The target is a RimJ/RimL family protein N-acetyltransferase from Bacillaceae.

Target sequence: MNLNLSTERLHLRPFNPSDAPRVQILANDPRIAETTLNIPYPYSLDDAKSWIDRHSTFIENGEIYPFAIVIRDTNEFVGAISIRPEYRHKRGEIAYWIGQKFWNKGYMTEAAERVVQFGFETLELHKIWGMSLTFNPASGKVLTKVGMTKEGTLREHFYKDGKFLNVDMFGMSKSE

Starting nanobody, numbered sequentially along the chain: EVQLVESGGGLVQAGGSLRLSCVASGISSSTNYMAWYRQPPGNERDWVATIAEDDTFYADSVKGRFTVSRDNAKNTLYLQMNSLEPEDTATYYCWDLIEEIWGQGTLVTVSS

Structure prediction before any mutation:
């Protein structure tokens, strides 16, 4: 299975241990922690190392396919996107984050379009879906731009940092 | 303003060794998160090695031959290069991951 994906401006690839310092520096931002479910603040170098260390098992077992998002021309790491297949139901969840200084440049939409294609064509999934926090409309726009439809809002569905969080659910099925 | 100055480059025969230095200076200068890159003639810059806190990371092409280290008292980053090969010929740059600045580079030429 080829896990090296390309877009017009981006290279999507598996992480390696040497990515940990770049991941730590970029993810250690309160704006990223506020807009994601699973990224704490502060985010340590050990957090980055531990997260990357789990990837080989995830990929080997087909549980999650994490991709580093890299700008091809500069080789600069900008964020992460993953797809988690649930083959019993032929569906996959995408989840992503991008460093604050790379927001609003279309990078996440471009990466998400490519990962959706990977999910339908390589993983042979029928449905791809994602969630966005309701107070983060930019994330919801990414999901809409890649072709997903908002399917509902789950009120107070997650608990993080003393707060109950609303999420919007988005999905798309493989076109015929 | 943080400034990085590399030194220690030169001409060396294949199989030889060199030690590069990168001195960091200026307000807020630090060597805790630093990297070495190299630019072969006519090519793009390639990552070589990173030191982050107490951890070191190496490109596959240099593992076992190159060692990155630092001396915090001197605000200096080092690259010890052993078993040099002609393909190691490049201008070597240090990079501060936090301040996002480059040094001016030092040329290493490895003759066959």
């Amino acid at each position: 299975m080829n896990l090296n994906l390309s877009t017009e401006r981006l290279h999507l690839r598996p992480f390696n241990p040497s990515d940990a310092p770049r991941v730590q520096i970029l993810a250690n931002d309160p704006r990223i922690a506020e807009t994601t479910l699973n990224i704490p603040y502060p985010y340590s170098l050990d957090d980055a190392k531990s997260w990357i260390d789990r990837h080989s098992t995830f990929i080997e077992n087909g549980e999650i396919y994490p991709f580093a998002i890299v700008i091809r021309d500069t080789n600069e790491f900008v964020g992460a996107i993953s797809i988690r297949p649930e083959y019993r139901h032929k569906r996959g969840e995408i989840a992503y984050w991008i460093g604050q200084k790379f927001w609003n440049k279309g990078y996440m939409t471009e990466a998400a379009e490519r990962v959706v294609q990977f999910g339908f064509e390589t993983l042979e999934l029928h449905k791809i879906w994602g969630m966005s926090l309701t107070f983060n409309p930019a994330s919801g726009k990414v999901l809409t731009k890649v072709g997903m439809t908002k399917e509902g809002t789950l009120r107070e569905h997650f608990y993080k940092d003393g707060k109950f969080l609303n999420v919007d659910m988005f999905g798309m099925s493989k076109s015929e | 303003e943080v400034q990085l100055v590399e030194s220690g480059g030169g001409l060396v025969q294949a199989g030889g060794s060199l030690r590069l230095s990168c001195v960091a200076s200026g307000i807020s200068s630090s060597t805790n998160y630093m990297a070495w890159y190299r630019q072969p003639p006519g090519n793009e810059r390639d990552w070589v090695a990173t030191i982050a806190e107490d951890d070191t990371f190496y490109a596959d092409s240099v593992k076992g031959r190159f060692t990155v280290s630092r001396d915090n008292a001197k605000n200096t980053l080092y690259l010890q290069m052993n078993s040099l090969e002609p393909e190691d010929t490049a201008t070597y740059y240090c990079w501060d991951l936090i301040e996002e600045i480059w040094g001016q580079g030092t040329l290493v030429t490895v003759s066959s």

All structures and binding effects described here are computed predictions, and none has been measured.

## Mutant 1: position 97

The edit is L to H at position 97, in the binder's CDR3, where the leucine packs against target I25. The mutant is a far poorer predicted binder than the starting design, which remains the parent. No reliable pose emerges, but a polar imidazole is plausibly a poor partner for the aliphatic side chain of I25.

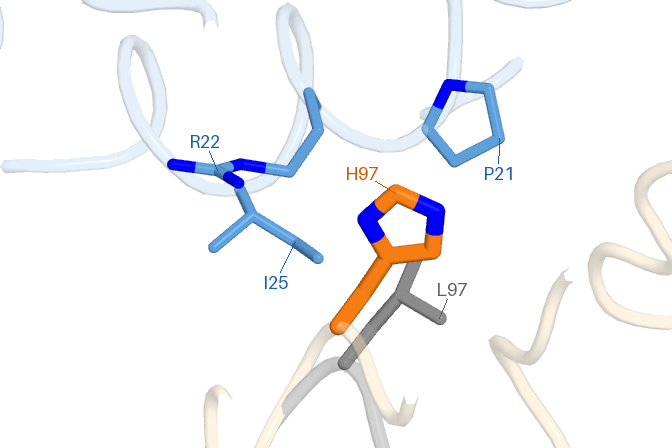
L to H at position 97 near target P21, R22 and I25, with the old side chain gray, the new one orange and target residues blue. Only one of the repeated predictions is pictured each time, with dashes for its possible hydrogen bonds; the text counts only contacts that most of the models share.

## Mutant 2: position 55

In CDR2, D to N at position 55 replaces an aspartate that forms a salt bridge with target K49 while lying near the like-charged target D46. This is predicted to be deleterious and is not kept. The complex cannot be modelled with confidence. Asparagine has a similar shape but no charge, so the attraction to K49 probably outweighs any repulsion from D46.

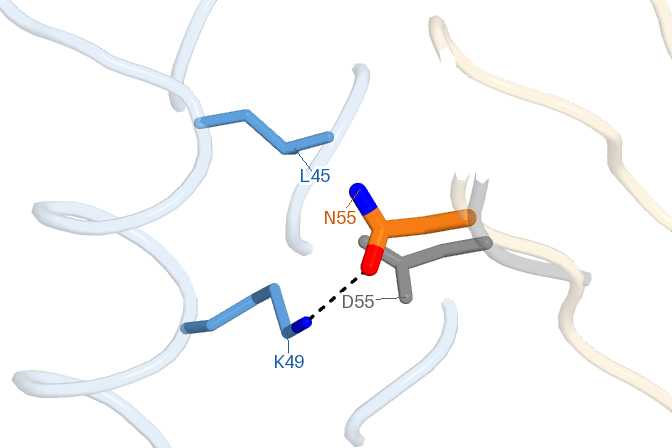
D to N at position 55, with target L45 and K49.

## Mutant 3: position 97

With L to Y at position 97, an aromatic ring replaces the leucine resting on target I25. The mutant is predicted to bind worse, and the parent stands. Its placement is uncertain, although the tyrosine hydroxyl may be hard to accommodate against a nonpolar surface.

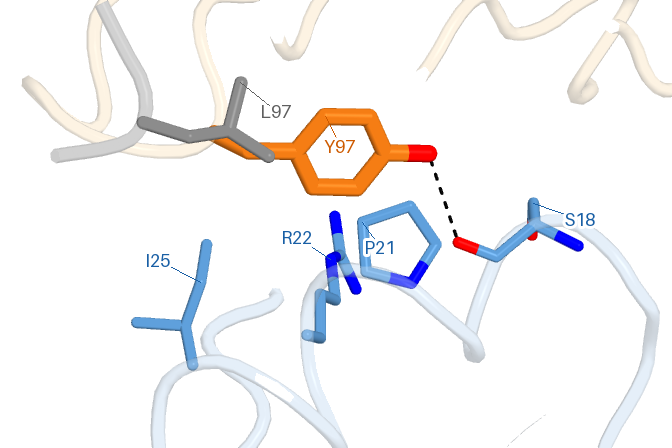
L to Y at position 97, with target S18, P21, R22 and I25.

## Mutant 4: positions 33, 55 and 97

This mutant combines Y to V at position 33, D to E at position 55 and L to F at position 97. In the parent, Y33 of CDR1 hydrogen-bonds to target Q24, D55 pairs with target K49, and both Y33 and L97 contact target I25. The combination is predicted to be strongly deleterious and is dropped. No dependable pose is found. Valine cannot reproduce the tyrosine's hydrogen bond, but the loss cannot be assigned to any one edit.

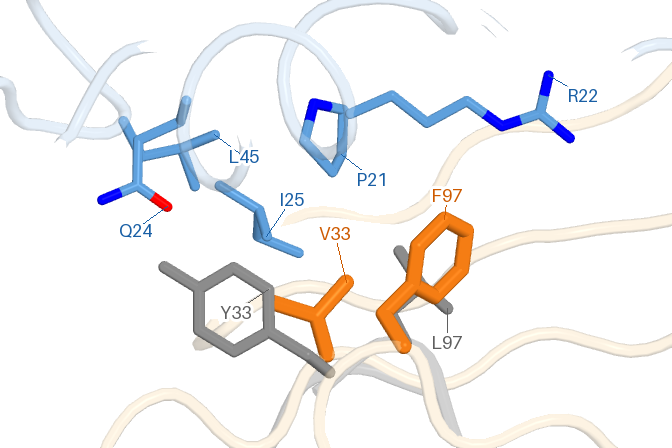
L to F at position 97 and Y to V at position 33, overlaid on the parent's pose, with target P21, R22, Q24, I25 and L45.

## Mutant 5: positions 50, 52 and 57

The edits, all in CDR2, are T to I at position 50, A to S at position 52 and F to M at position 57. Each original residue touches target P21, and F57 also covers target P17 and S18. The result is a much poorer predicted binder, so the parent is retained. The binding mode is unresolved. Reshaping so much of the surface around P21, including removal of a flat ring, may spoil the fit.

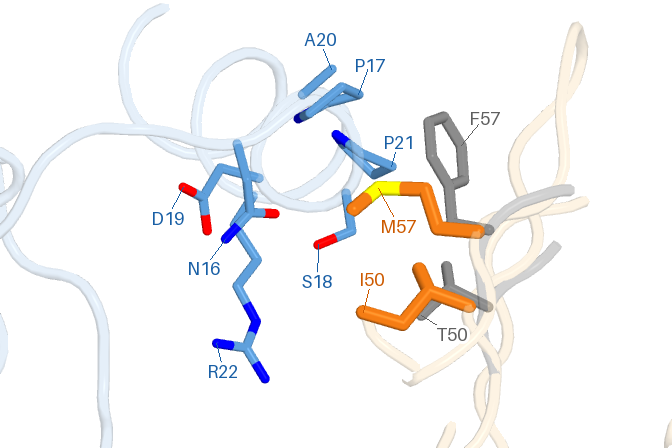
F to M at position 57 and T to I at position 50, overlaid on the parent's pose, with target residues N16 through R22.

## Mutant 6: position 97

L to V at position 97 shortens the side chain that meets target I25. The mutant is predicted to bind far worse and is set aside. It has no trustworthy pose. Since valine is also hydrophobic, the position seems to need reach or a particular shape as well as nonpolar character.

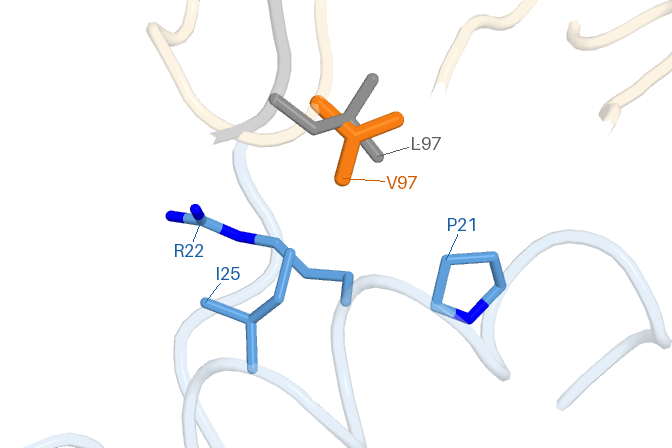
L to V at position 97, with target P21, R22 and I25.

## Mutant 7: position 57

F to W at position 57 enlarges the ring lying over target P17, S18 and P21. The edit is predicted to be beneficial, and this mutant becomes the parent. W57 keeps that packing and adds a hydrogen bond to the backbone of target P17, while binder T50 eases away from P21. The likely advantage is the indole NH, a donor that phenylalanine lacks, on a ring that still packs well against proline.

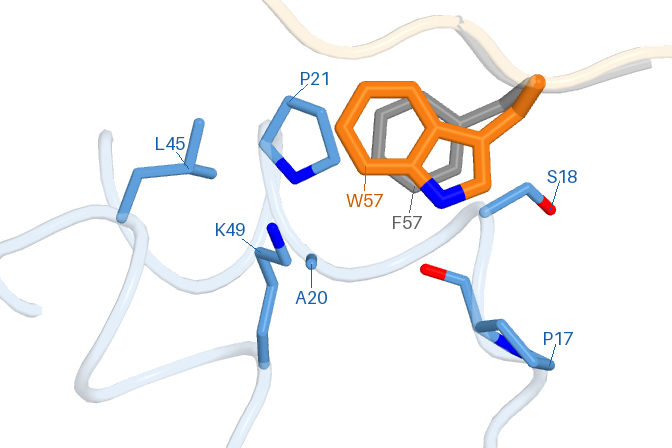
F to W at position 57, with target P17, S18, A20, P21, L45 and K49.

## Mutant 8: positions 28, 50 and 97

Here S to G at position 28 accompanies T to V at position 50 and L to F at position 97. S28, in CDR1, has no persistent target contact, T50 only grazes target P21, and L97 sits on target I25. The mutant is a better predicted binder, and all three edits carry forward.

G28 remains out of contact, V50 packs against target S18, and F97 lies on target P21 and R22. Binder W47 gains target P17, binder W57 trades target S18 for L45, and binder A52 leaves target P21. Better nonpolar packing along this helix may be responsible, although no edit is isolated. F97 also appears in mutant 4, so its effect there may be masked by the other edits or depend on context.

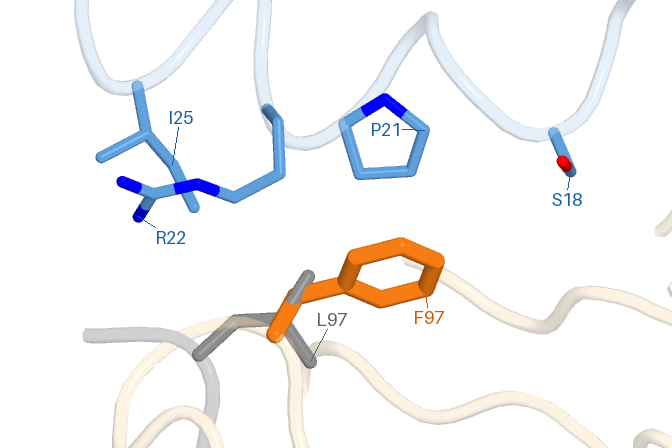
L to F at position 97, with target S18, P21, R22 and I25.

## Mutant 9: position 100

The edit is E to F at position 100, in CDR3. The glutamate packs against target R22 and forms salt bridges with it and with target K101, though it is also near target E76. A strongly deleterious effect is predicted, and the glutamate stays. F100 packs on R22 and E76, and binder A52 regains target P21, but the salt bridges are gone. Nonpolar contact appears to be a poor substitute for charge pairing here.

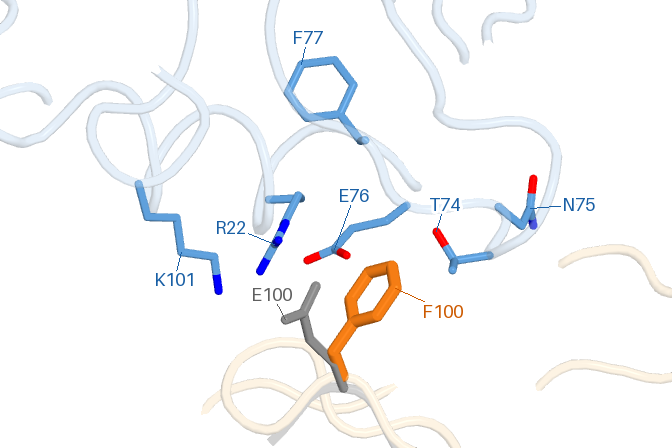
E to F at position 100, with target R22, E76, K101 and nearby residues.

## Mutant 10: position 54

D to E at position 54 lengthens a CDR2 residue that has no lasting contact with the target. The mutant is predicted to bind worse than the parent and is discarded. E54 makes no steady contact either, so the contacts do not explain the result.

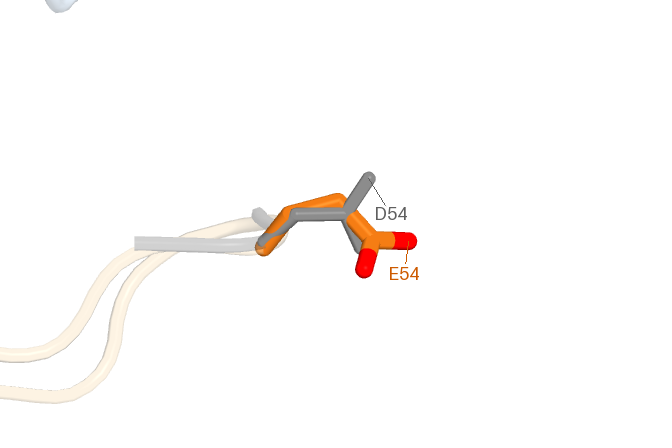
D to E at position 54, with no target residue close enough to be drawn.

## Mutant 11: positions 57 and 97

W to E at position 57 is paired with F to R at position 97. In the parent, W57 hydrogen-bonds to the target P17 backbone and packs on target P17, P21, L45 and K49, while F97 contacts target P21 and R22. This is a far poorer predicted binder, and neither edit is kept. The mutant cannot be placed reliably. Both edits put charges where aromatic rings cover P21, and R97 might also repel target R22, but their effects cannot be separated.

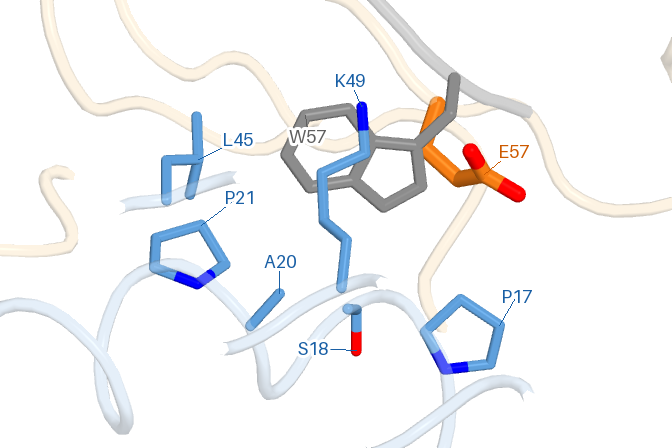
W to E at position 57, overlaid on the parent's pose, with target P17, S18, A20, P21, L45 and K49.

## Mutant 12: position 99

E to R at position 99 reverses the charge of a CDR3 residue with no steady target contact. The mutant is predicted to bind better and becomes the parent. R99 also stays out of contact, leaving the gain without a direct explanation. Longer-range electrostatics or a change in loop conformation could contribute.

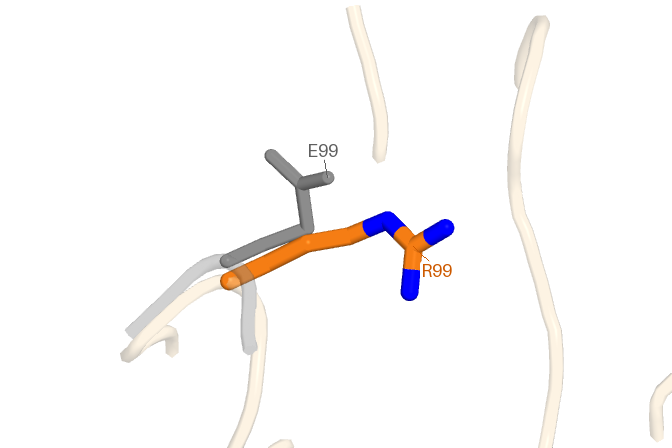
E to R at position 99, with no target residue near enough to show.

## Mutant 13: positions 50, 53 and 97

The edits are V to D at position 50, E to L at position 53 and F to V at position 97. V50 packs on target S18, E53 of CDR2 on target L45, and F97 on target P21 and R22. Together they are predicted to be highly deleterious, leaving the parent unchanged. No convincing pose results. Burying an aspartate could be costly, and valine at 97 is unfavorable alone in mutant 6, but the individual contributions here are unknown.

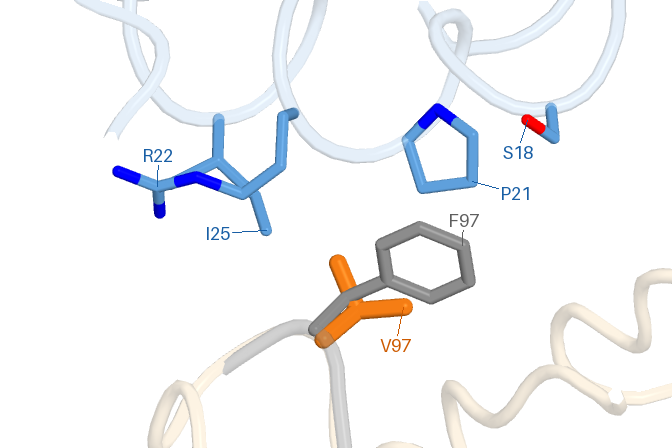
F to V at position 97, overlaid on the parent's pose, with target S18, P21, R22 and I25.

## Mutant 14: positions 95 and 98

In CDR3, W to K at position 95 comes with I to K at position 98. W95 has no sustained target contact, and I98 just brushes target I25. The pair is predicted to be beneficial and is carried into the new parent. K95 remains out of contact, whereas K98 packs against I25, presumably through its aliphatic stem. Binder E100 gains packing with target E76, and binder F97 loses target R22. The added packing or the extra positive charge may help, but neither edit can be credited alone.

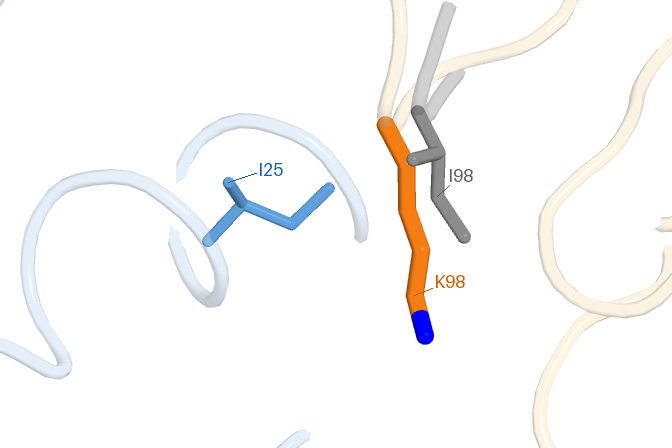
I to K at position 98, with target I25.

## Mutant 15: positions 29, 31 and 54

This mutant carries S to A at position 29 and T to V at position 31, both in CDR1, plus D to E at position 54. None of the original residues touches the target consistently. The set is predicted to be neutral, and the parent is kept. The new residues also make no steady contact, although binder E100 no longer sits as close to the charge of target E76. The contacts do not reveal why E54 is unfavorable alone in mutant 10 yet tolerated here.

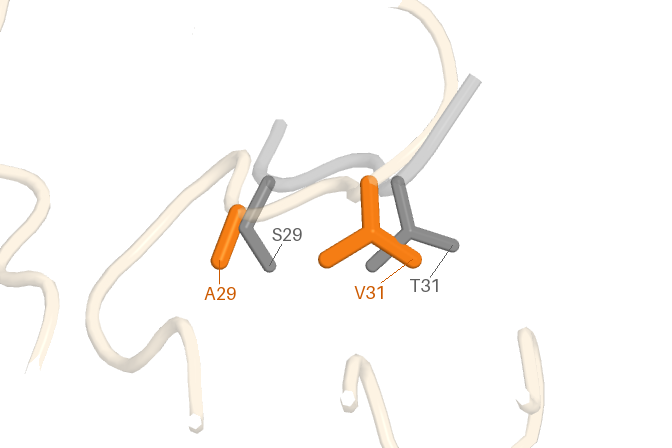
S to A at position 29 and T to V at position 31, with no target residue within drawing range.

## Final design and target preferences

The best design is mutant 14, a far better predicted binder than the starting nanobody, with a confidently modelled interface. It carries G28, V50, W57, K95, F97, K98 and R99.

Final sequence: EVQLVESGGGLVQAGGSLRLSCVASGIGSSTNYMAWYRQPPGNERDWVAVIAEDDTWYADSVKGRFTVSRDNAKNTLYLQMNSLEPEDTATYYCKDFKREIWGQGTLVTVSS

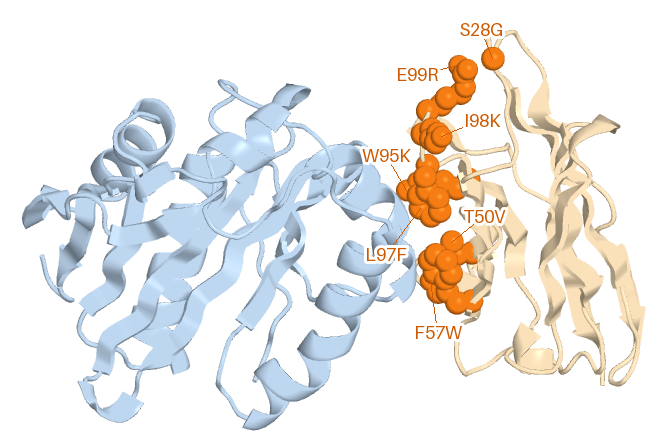
The final complex, with the target pale blue, the binder pale orange and side chains that differ from the start as orange spheres.

The predictions favor aromatic and aliphatic cover over the target's helical surface from P17 to I25, centered on P21. Tryptophan at binder position 57 has the most direct support, combining packing with a hydrogen bond to the target P17 backbone. Position 97 appears to need a sizeable nonpolar side chain, leucine or, in the final context, phenylalanine. Binder Y33 packs on target P21 and I25 and hydrogen-bonds to target Q24, while V50 and the framework residues Y37 and W47 gather around target S18.

Around this core, the predictions favor acidic residues at binder positions 55 and 100, facing target K49 and R22, despite the nearby target acids. Basic residues at positions 95, 98 and 99 accompany predicted gains, though only R99 is tested alone and only K98 touches the target. The edits to avoid, by these predictions, are neutralizing D55 or E100, placing histidine, tyrosine or valine at position 97, and probably introducing charge at positions 50, 57 or 97, which is tested only in combination.